The target is the bacterial chemoreceptor glutamine deamidase CheD.

Target sequence: MEVSLKLLQTWVGKEKIKIEKVATGMAIIIWDPFARRCAATHFFSSDESRVEEKIRELLNALGVKDHDFEKLRVKLAGGADVAGLQIGKKFSAAVVNAIRKLKLPVGGYDIGGNVTRTVSFDPVTGRCVISYLIGGQREI

Starting minibinder sequence: SFKEEIDSVFKKRGVEEYFKSEGIIKEYYNFKKKLESLEGDPEEILKNPEKQEKLISLFKSDFGIKLLNYLGDKLEPEDEFFVDLLEIII

Predicted complex (target, then binder):
């Protein structure tokens, strides 16, 4: 069973997820490999404090305490620089900075460029696949 | 109408009050006027390539970026029309 996340939606569970139309915004997936589930969102903000708050919402939904953060793996995608705007870089920088501040391990990322992405993630295996609008895929 | 959809979301999410408190209320009214000038049926606007380009261009502005940051903080998934509109831009 697969769950498709809409922009600004948050999900926590064991189901495979798909996040379509990830362009300027950020797909954030926090994977707990021991519980074989994840918390995920498709979100945008250039405010590091607001991003940190969102990431903590995901962590709380997973029921993970600070001392367990090192067991998690974060997957990041998005932050494209559409049509000459530098806004995607601002969104991705805010996320990267918040993740770094929280000392969350990054298990994979695909950020920037001028591309639209579809993100697929399986919490059972940890397999994260990025599909591009023009075709092509890569695992992160 | 498109104008009514915009008015409803901006009122519900306190957009005017926020930009008034930020001291840039003139930029807000100017932007809102330009956004509302995309006359027509909301469904037609979201699917019209020419109007999509106008939406993207409008949100590229300095004020448009400030509005995006505020809305990313305040919109909810149930704000369906505006979420669909933002999916064109984001």
């Amino acid at each position: 069973m697969e769950v498709s996340l809409k922009l600004l939606q948050t999900w926590v569970g064991k189901e495979k997820i798909k996040i379509e139309k990830v362009a300027t915004g950020m797909a954030i997936i926090i994977w707990d490999p021991f519980a074989r589930r994840c918390a995920a969102t498709h979100f945008f903000s250039s405010d590091e404090s607001r991003v940190e708050e969102k990431i903590r919402e995901l962590l709380n939904a997973l029921g993970v305490k600070d001392h367990d953060f090192e067991k998690l793996r974060v997957k990041l995608a998005g932050g494209a620089d559409v049509a000459g705007l530098q806004i995607g870089k601002k969104f991705s920088a805010a996320v990267v900075n918040a993740i770094r501040k929280l000392k969350l391990p990054v298990g994979g990322y695909d950020i920037g460029g001028n591309v639209t992405r579809t993100v697929s993630f399986d919490p059972v295996t940890g397999r994260c696949v990025i599909s591009y609008l023009i075709g092509g895929q890569r695992e992160i | 109408s498109f104008k009514e959809e915009i008015d409803s979301v901006f009122k519900k999410r306190g957009v005017e009050e926020y930009f008034k408190s930020e001291g840039i209320i003139k930029e807000y009214y100017n932007f809102k006027k330009k956004l509302e000038s995309l006359e027509g049926d909301p469904e037609e606007i979201l699917k019209n390539p020419e109007k999509q380009e106008k939406l993207i261009s409008l949100f590229k502005s300095d004020f448009g970026i400030k509005l995006l940051n505020y809305l990313g903080d305040k919109l909810e998934p149930e704000d369906e029309f505006f979420v669909d509109l933002l999916e064109i831009i984001i």

Every structure and outcome described here is a computational prediction about the binding interface, and none has been measured.

## Variant 1: L86Y

In the starting design, which is the first parent, L86 lies in the binder's last helix against target F44. Introduced into this binder, L86Y is a predicted setback for binding. The variant cannot be placed on the target with confidence, perhaps because tyrosine's ring and hydroxyl do not fit the nonpolar space that leucine fills. The parent is kept.

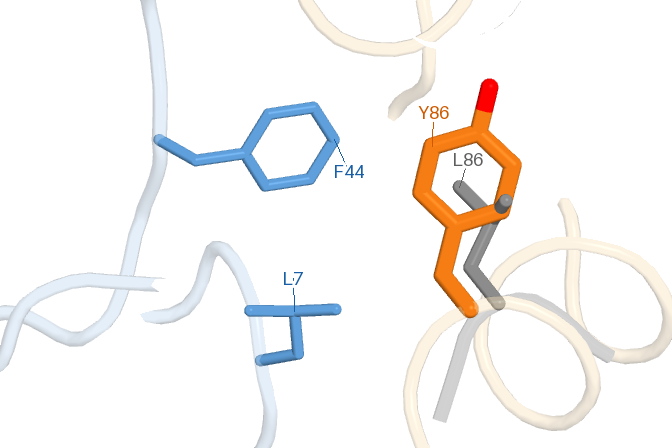
L86Y near target L7 and F44, with the old side chain in gray, the new one in orange and target residues in blue. The close-ups each come from a single predicted structure, whose polar contacts are dashed; a bond that most other predictions lack is treated as absent in the text.

## Variant 2: L68K

Binder L68, in helix 6, also rests against target F44. Judged against the parent, the L68K variant's modelled hold on the target is far looser. No reliable pose emerges, plausibly because burying a charge beside a phenyl ring is costly. Leucine stays.

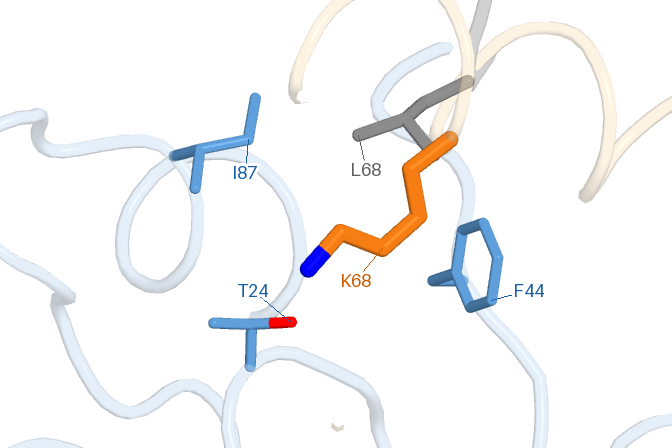
L68K with target T24, F44 and I87.

## Variant 3: L75D and V83I

Binder L75, in a loop, touches target L8, while V83 in the last helix touches target K6. Together, L75D and V83I seem to hurt predicted binding. The pose becomes uncertain. Aspartate is a poor partner for leucine, but the extra bulk at 83 could also be responsible. Neither substitution is kept.

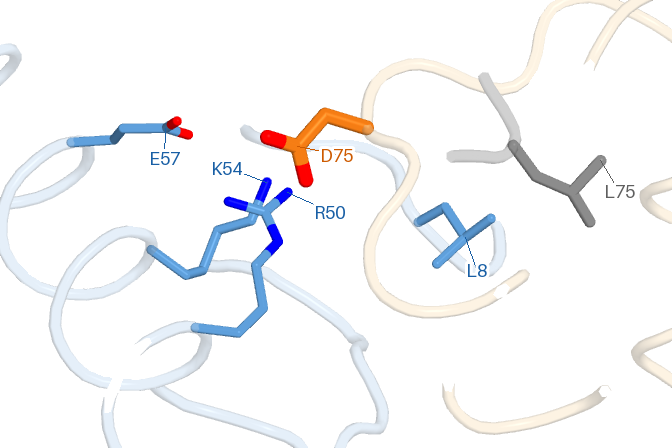
L75D, with the variant laid onto the parent's pose, beside target L8, R50, K54 and E57.

## Variant 4: N69E

Binder N69, in helix 6, hydrogen-bonds to target S46, including its backbone. Following N69E, the binder is predicted to bind more strongly. Glutamate keeps a hydrogen bond to S46, reaches target I87 and forms a salt bridge with target K90, so its length and charge probably both help.

The pose also shifts. Binder D73 trades its salt bridge with target R50 for a hydrogen bond to target S45, close to the like-charged D47. Binder I65 gains contact with target L85 as binder K60 loses it, and binder L75 leaves target L8. This variant becomes the parent.

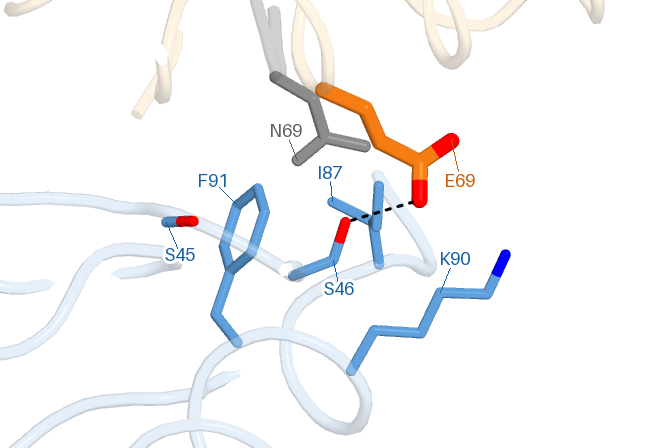
N69E among target S45, S46, I87, K90 and F91.

## Variant 5: I90V

The binder's C-terminal I90 contacts target L7, T24 and F44, and shares a backbone hydrogen bond with T24. I90V is a large improvement for predicted binding.

Valine still touches L7 and F44, but its backbone now bonds to target H42 and to the backbones of target A23 and G25. Binder I89 picks up a hydrogen bond to T24. Removing one carbon appears to let the chain end settle where its main chain finds more partners. V90 is carried forward.

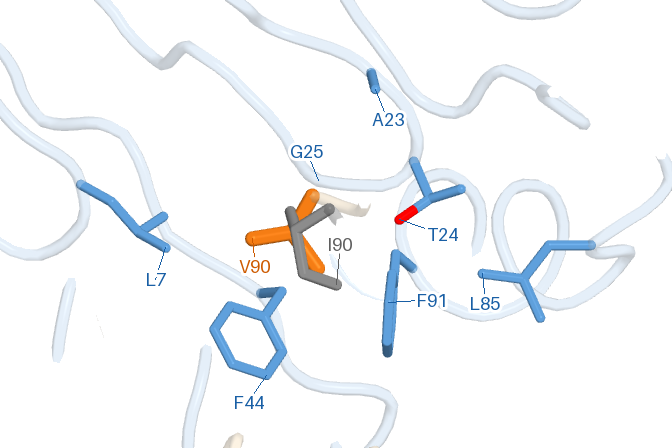
I90V among target L7, A23, T24, G25, F44, L85 and F91.

## Variant 6: I24L and D84T

Binder I24, in helix 3, has no lasting contact with the target, while D84 in the last helix forms a salt bridge with target K6. With I24L and D84T, the computed hold is firmer than the parent's. Neither new residue touches the target consistently, and the salt bridge is gone, so the contacts explain neither the gain nor which substitution supplies it. Both enter the parent.

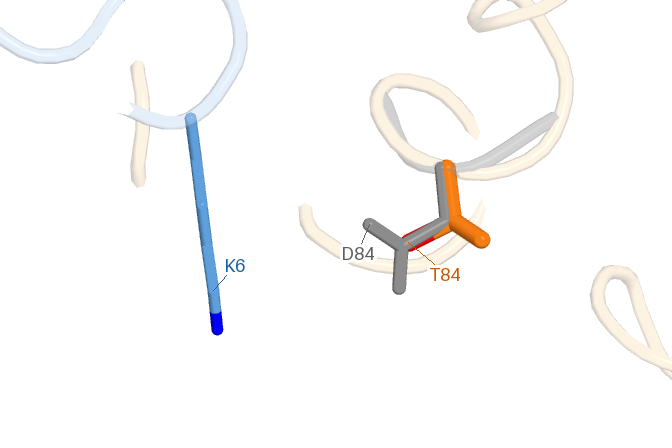
D84T beside target K6.

## Variant 7: I65F

Binder I65, in helix 6, leans on target I87. The I65F change seems to hurt modelled binding. Phenylalanine spreads across target L85, Q86 and I87, and binder L68 also reaches I87, but binder K60 loses L85. The ring may be displacing a neighbor more than filling a gap. Isoleucine stays.

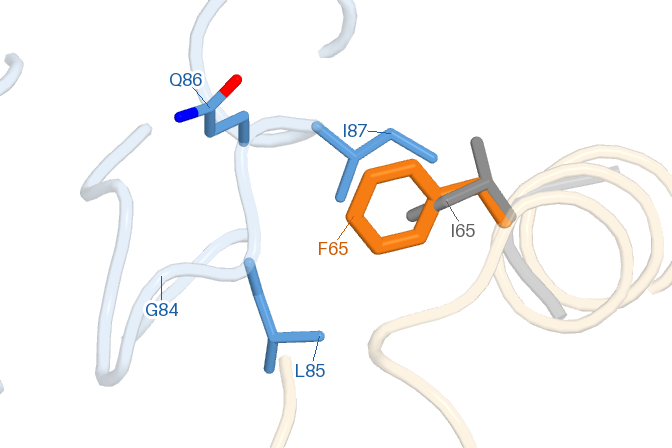
I65F with target G84, L85, Q86 and I87.

## Variant 8: T84D and V90I

Binder T84 makes no persistent contact, while V90 touches target L7 and F44 and bonds through its backbone to target A23, G25 and H42. Following the reversions T84D and V90I, the binder is expected to bind much more weakly.

D84 regains target K6, and I90 adds a backbone bond to target T24 but loses H42. Binder L68 leaves target F44 and F91, and binder E87 exchanges its salt bridge with target K21 for contacts with L7. Variant 5 makes isoleucine the likelier cause, though this pair cannot separate the two. The parent stands.

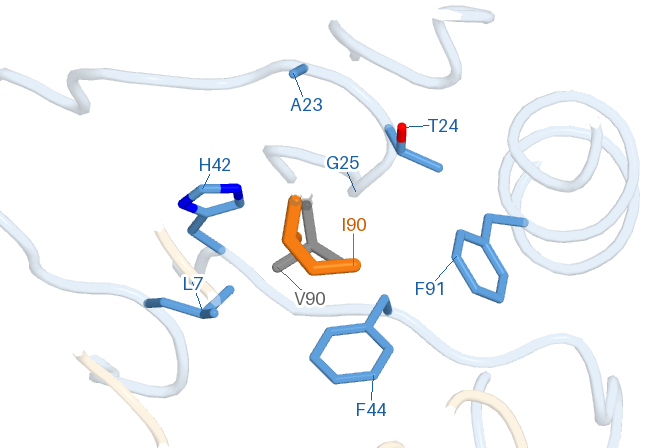
V90I among target L7, A23, T24, G25, H42, F44 and F91.

## Variant 9: F59L

Binder F59, in helix 5, only grazes target L85. F59L is a setback for computed binding. Leucine has no consistent target contact. Binder K60 swaps its contact with target G84 for a hydrogen bond to the backbone of A83, and binder E69 fits less closely against target S46. The effect may be indirect, through the seating of the helices. F59 is retained.

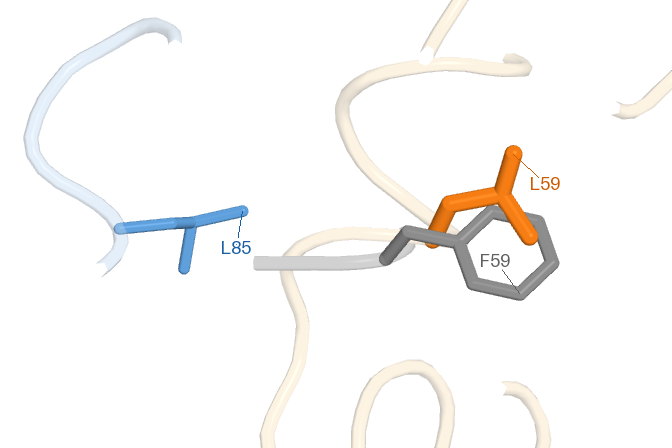
F59L beside target L85.

## Variant 10: E76D

Binder E76, in the loop before the last helix, brushes target L8. The E76D variant's predicted hold is looser than the parent's. Aspartate brushes L8 in the same way and carries the same charge, so the contacts offer no explanation. Glutamate stays.

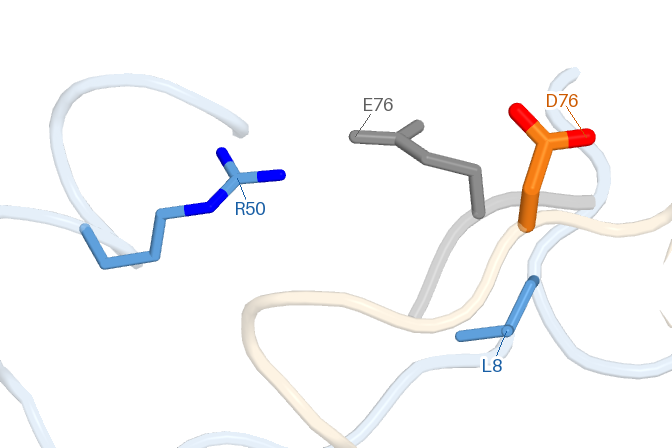
E76D with target L8 and R50.

## Variant 11: E69N and V90I

Binder E69 engages target S46, I87 and K90, while V90 anchors the chain end at target L7, A23, G25, H42 and F44. Combining E69N and V90I seems to hurt predicted binding severely.

Asparagine keeps only a hydrogen bond to S46, and isoleucine again lacks the bond to H42. Binder K60, L68 and D73 lose target G84, F91 and S45, respectively. Each reversion undoes an earlier gain, so both probably contribute, and neither is kept.

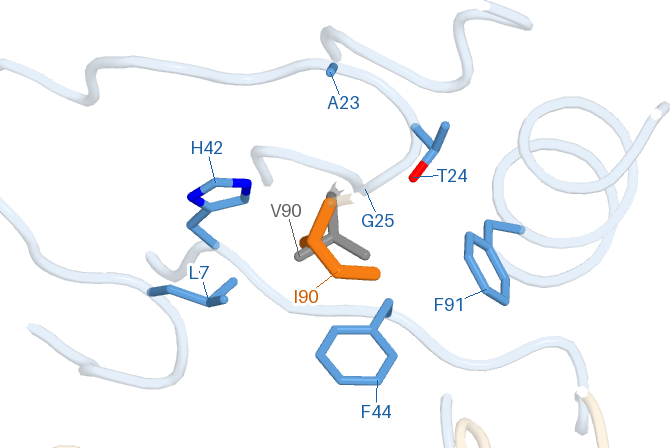
V90I with target L7, A23, T24, G25, H42, F44 and F91.

## Variant 12: F59V

Binder F59 lies at the fringe of the interface, just reaching target L85. Following F59V, the binder is predicted to bind about as strongly as before. Valine sits against L85, while binder K60 loses target G84. The ring is evidently dispensable, and contact with L85 may be why valine fares better than leucine. The parent is unchanged.

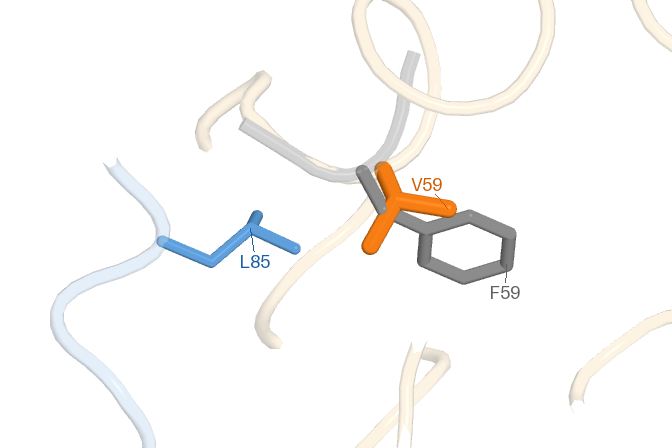
F59V beside target L85.

## Variant 13: I56W

Binder I56, in helix 5, covers target A83 and L85. I56W is a roughly neutral change for modelled binding. Tryptophan touches only A83, and binder I89 also loses L85. In exchange, binder I65 reaches L85, binder L68 reaches target I87, and binder K60 bonds to the A83 backbone. These gains and losses seem to cancel, and I56 stays.

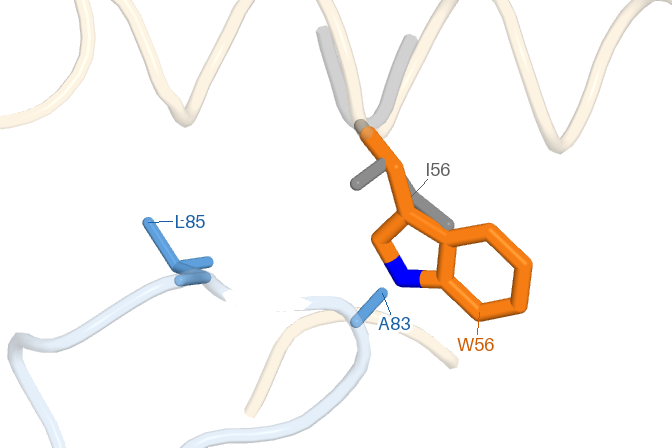
I56W with target A83 and L85.

## Variant 14: E69Y

Binder E69 hydrogen-bonds to target S46, touches I87 and pairs with the charge of target K90. Judged against the parent, the E69Y variant's computed hold is looser. Tyrosine lies against target S46, K90 and F91 with neither the hydrogen bond nor the salt bridge. Like the comparison with asparagine, this suggests that the acidic group matters. E69 remains.

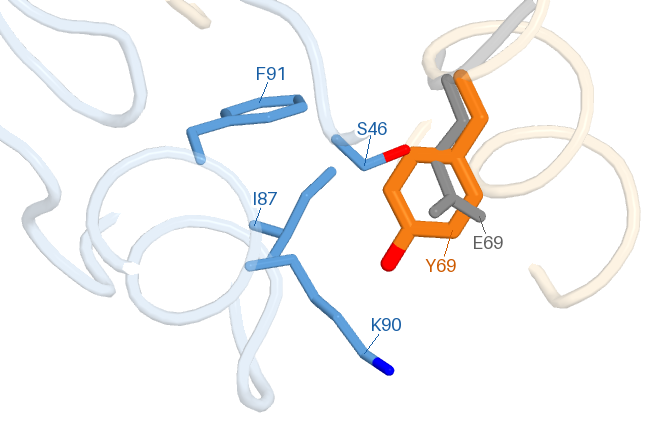
E69Y among target S46, I87, K90 and F91.

## Variant 15: V90W

Binder V90 nestles against target L7 and F44, with its backbone bonded to target A23, G25 and H42. The V90W change seems to hurt predicted binding badly. The model finds no dependable pose. A site that prefers valine to isoleucine probably has no room for an indole ring. Valine is kept.

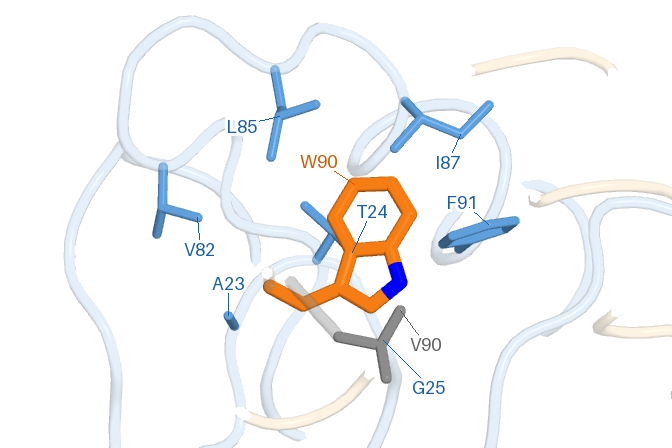
V90W, with the variant laid onto the parent's pose, among target A23, T24, G25, V82, L85, I87 and F91.

## Variant 16: D73E

Binder D73, in helix 6, hydrogen-bonds to target S45 near the like charge of target D47. Following D73E, the binder is predicted to bind far more weakly.

Glutamate leaves S45 for a salt bridge with target R50, and the pose shifts. Binder D62 and I65 meet target K90, but binder E69 moves from target S46 and I87 toward F44, and binder K60 loses target G84. The longer side chain may draw helix 6 out of a better position. D73 stays.

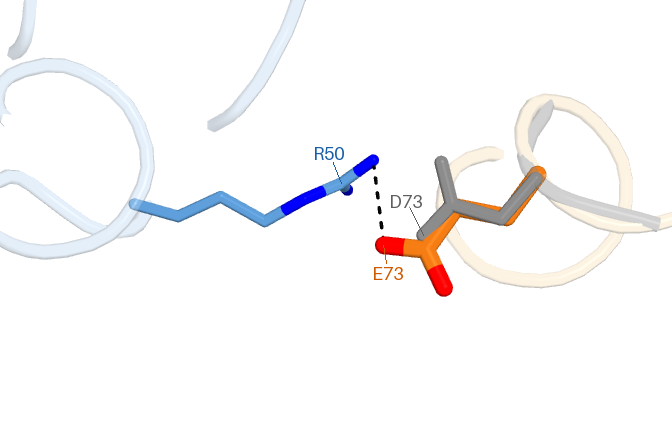
D73E beside target R50, with the parent laid onto the new pose.

## Variant 17: K60R

Binder K60, in helix 5, lies along target G84 and L85. K60R is an essentially neutral change for predicted binding. Arginine keeps G84, loses L85 and hydrogen-bonds to the backbone of target A83, apparently an even trade. Lysine is retained.

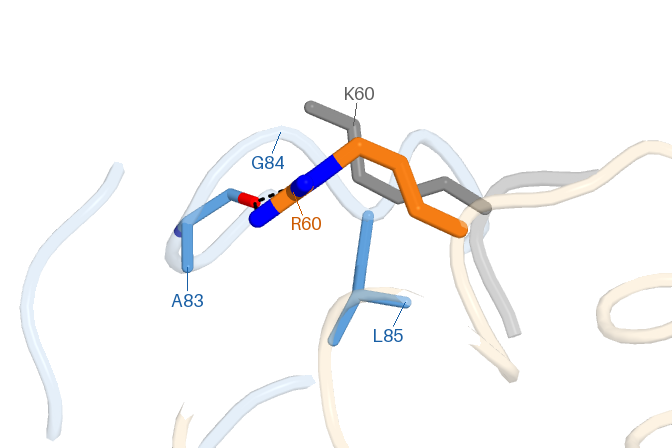
K60R with target A83, G84 and L85.

## Variant 18: L68P and P77R

Binder L68 contacts target F44 and F91, while P77 in the following loop rests on target L8. With L68P and P77R, the modelled hold is much looser than the parent's. The complex has no trustworthy pose. Proline could break helix 6 and remove its contact with the aromatic rings, but arginine could also disturb the loop. Both are dropped.

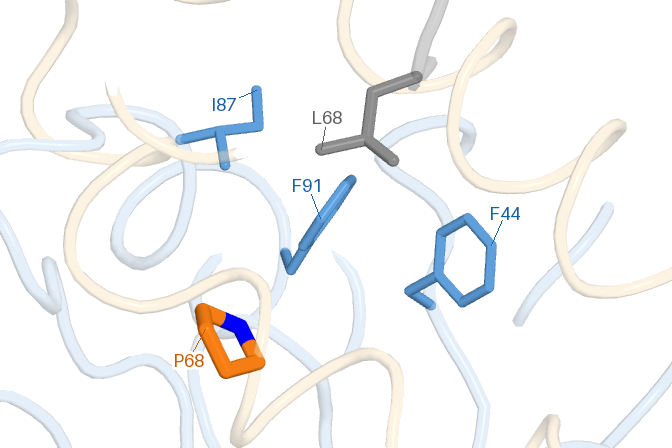
L68P, with the variant laid onto the parent's pose, near target F44, I87 and F91.

## Variant 19: P77S

Binder P77 touches target L8 from the loop leading into the last helix. The P77S change seems to hurt computed binding substantially. Serine still touches L8, but binder E69 loses its hydrogen bond to target S46, and binder K60 loses target G84. The backbone bond with target T24 passes from binder I89 to V90. These distant changes suggest that proline's rigidity helps position the neighboring helices. P77 is kept.

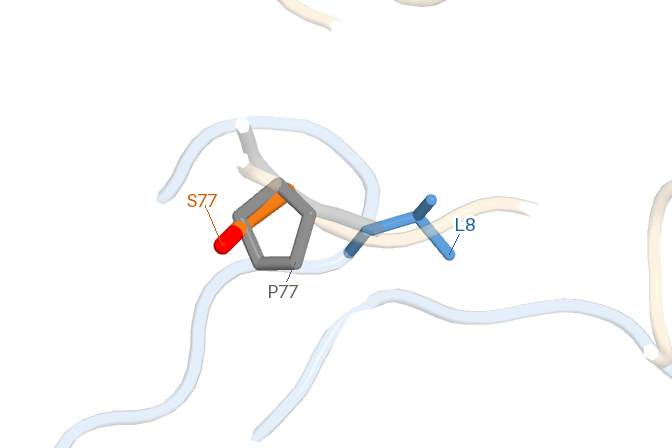
P77S beside target L8.

## The resulting design

Variant 6 is the best overall, carrying I24L, N69E, D84T and I90V. It has a confidently modelled interface and is predicted to bind far better than the starting design.

Final sequence: SFKEEIDSVFKKRGVEEYFKSEGLIKEYYNFKKKLESLEGDPEEILKNPEKQEKLISLFKSDFGIKLLEYLGDKLEPEDEFFVTLLEIIV

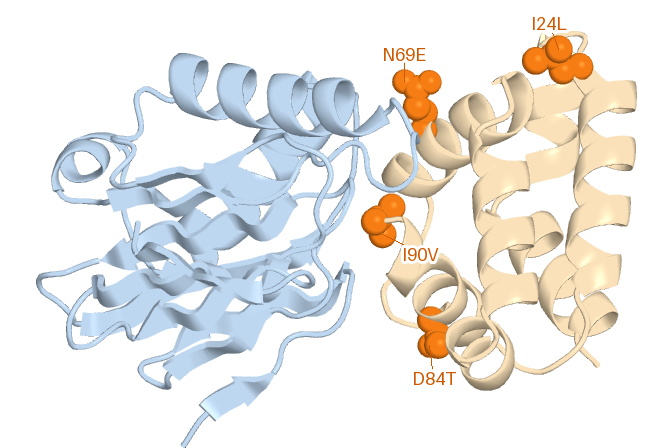
The whole final complex, with the target in pale blue, the binder in pale orange and side chains that differ from the start as orange spheres.

## What CheD wants from a binder

The predictions favor a small nonpolar residue at the binder's C-terminus. V90 fits against target L7 and F44 and, with I89, offers backbone hydrogen bonds to target A23, T24, G25 and H42. Both larger residues tried at 90 fare much worse. Around target F44, F91 and I87, the models prefer the aliphatic side chains of binder L68, L86 and I65, and disfavor lysine, tyrosine and phenylalanine at those respective positions.

On the polar side, the predictions favor glutamate at binder 69, spanning target S46 and K90, and the shorter aspartate at 73, bonded to target S45. Salt bridges are not rewarded automatically: the best design does without those to target K6 and R50. The binder loop by target L8 is best left with E76 and P77. Near target A83 to L85, binder positions 56, 59 and 60 tolerate some substitutions, but none tried improves predicted binding.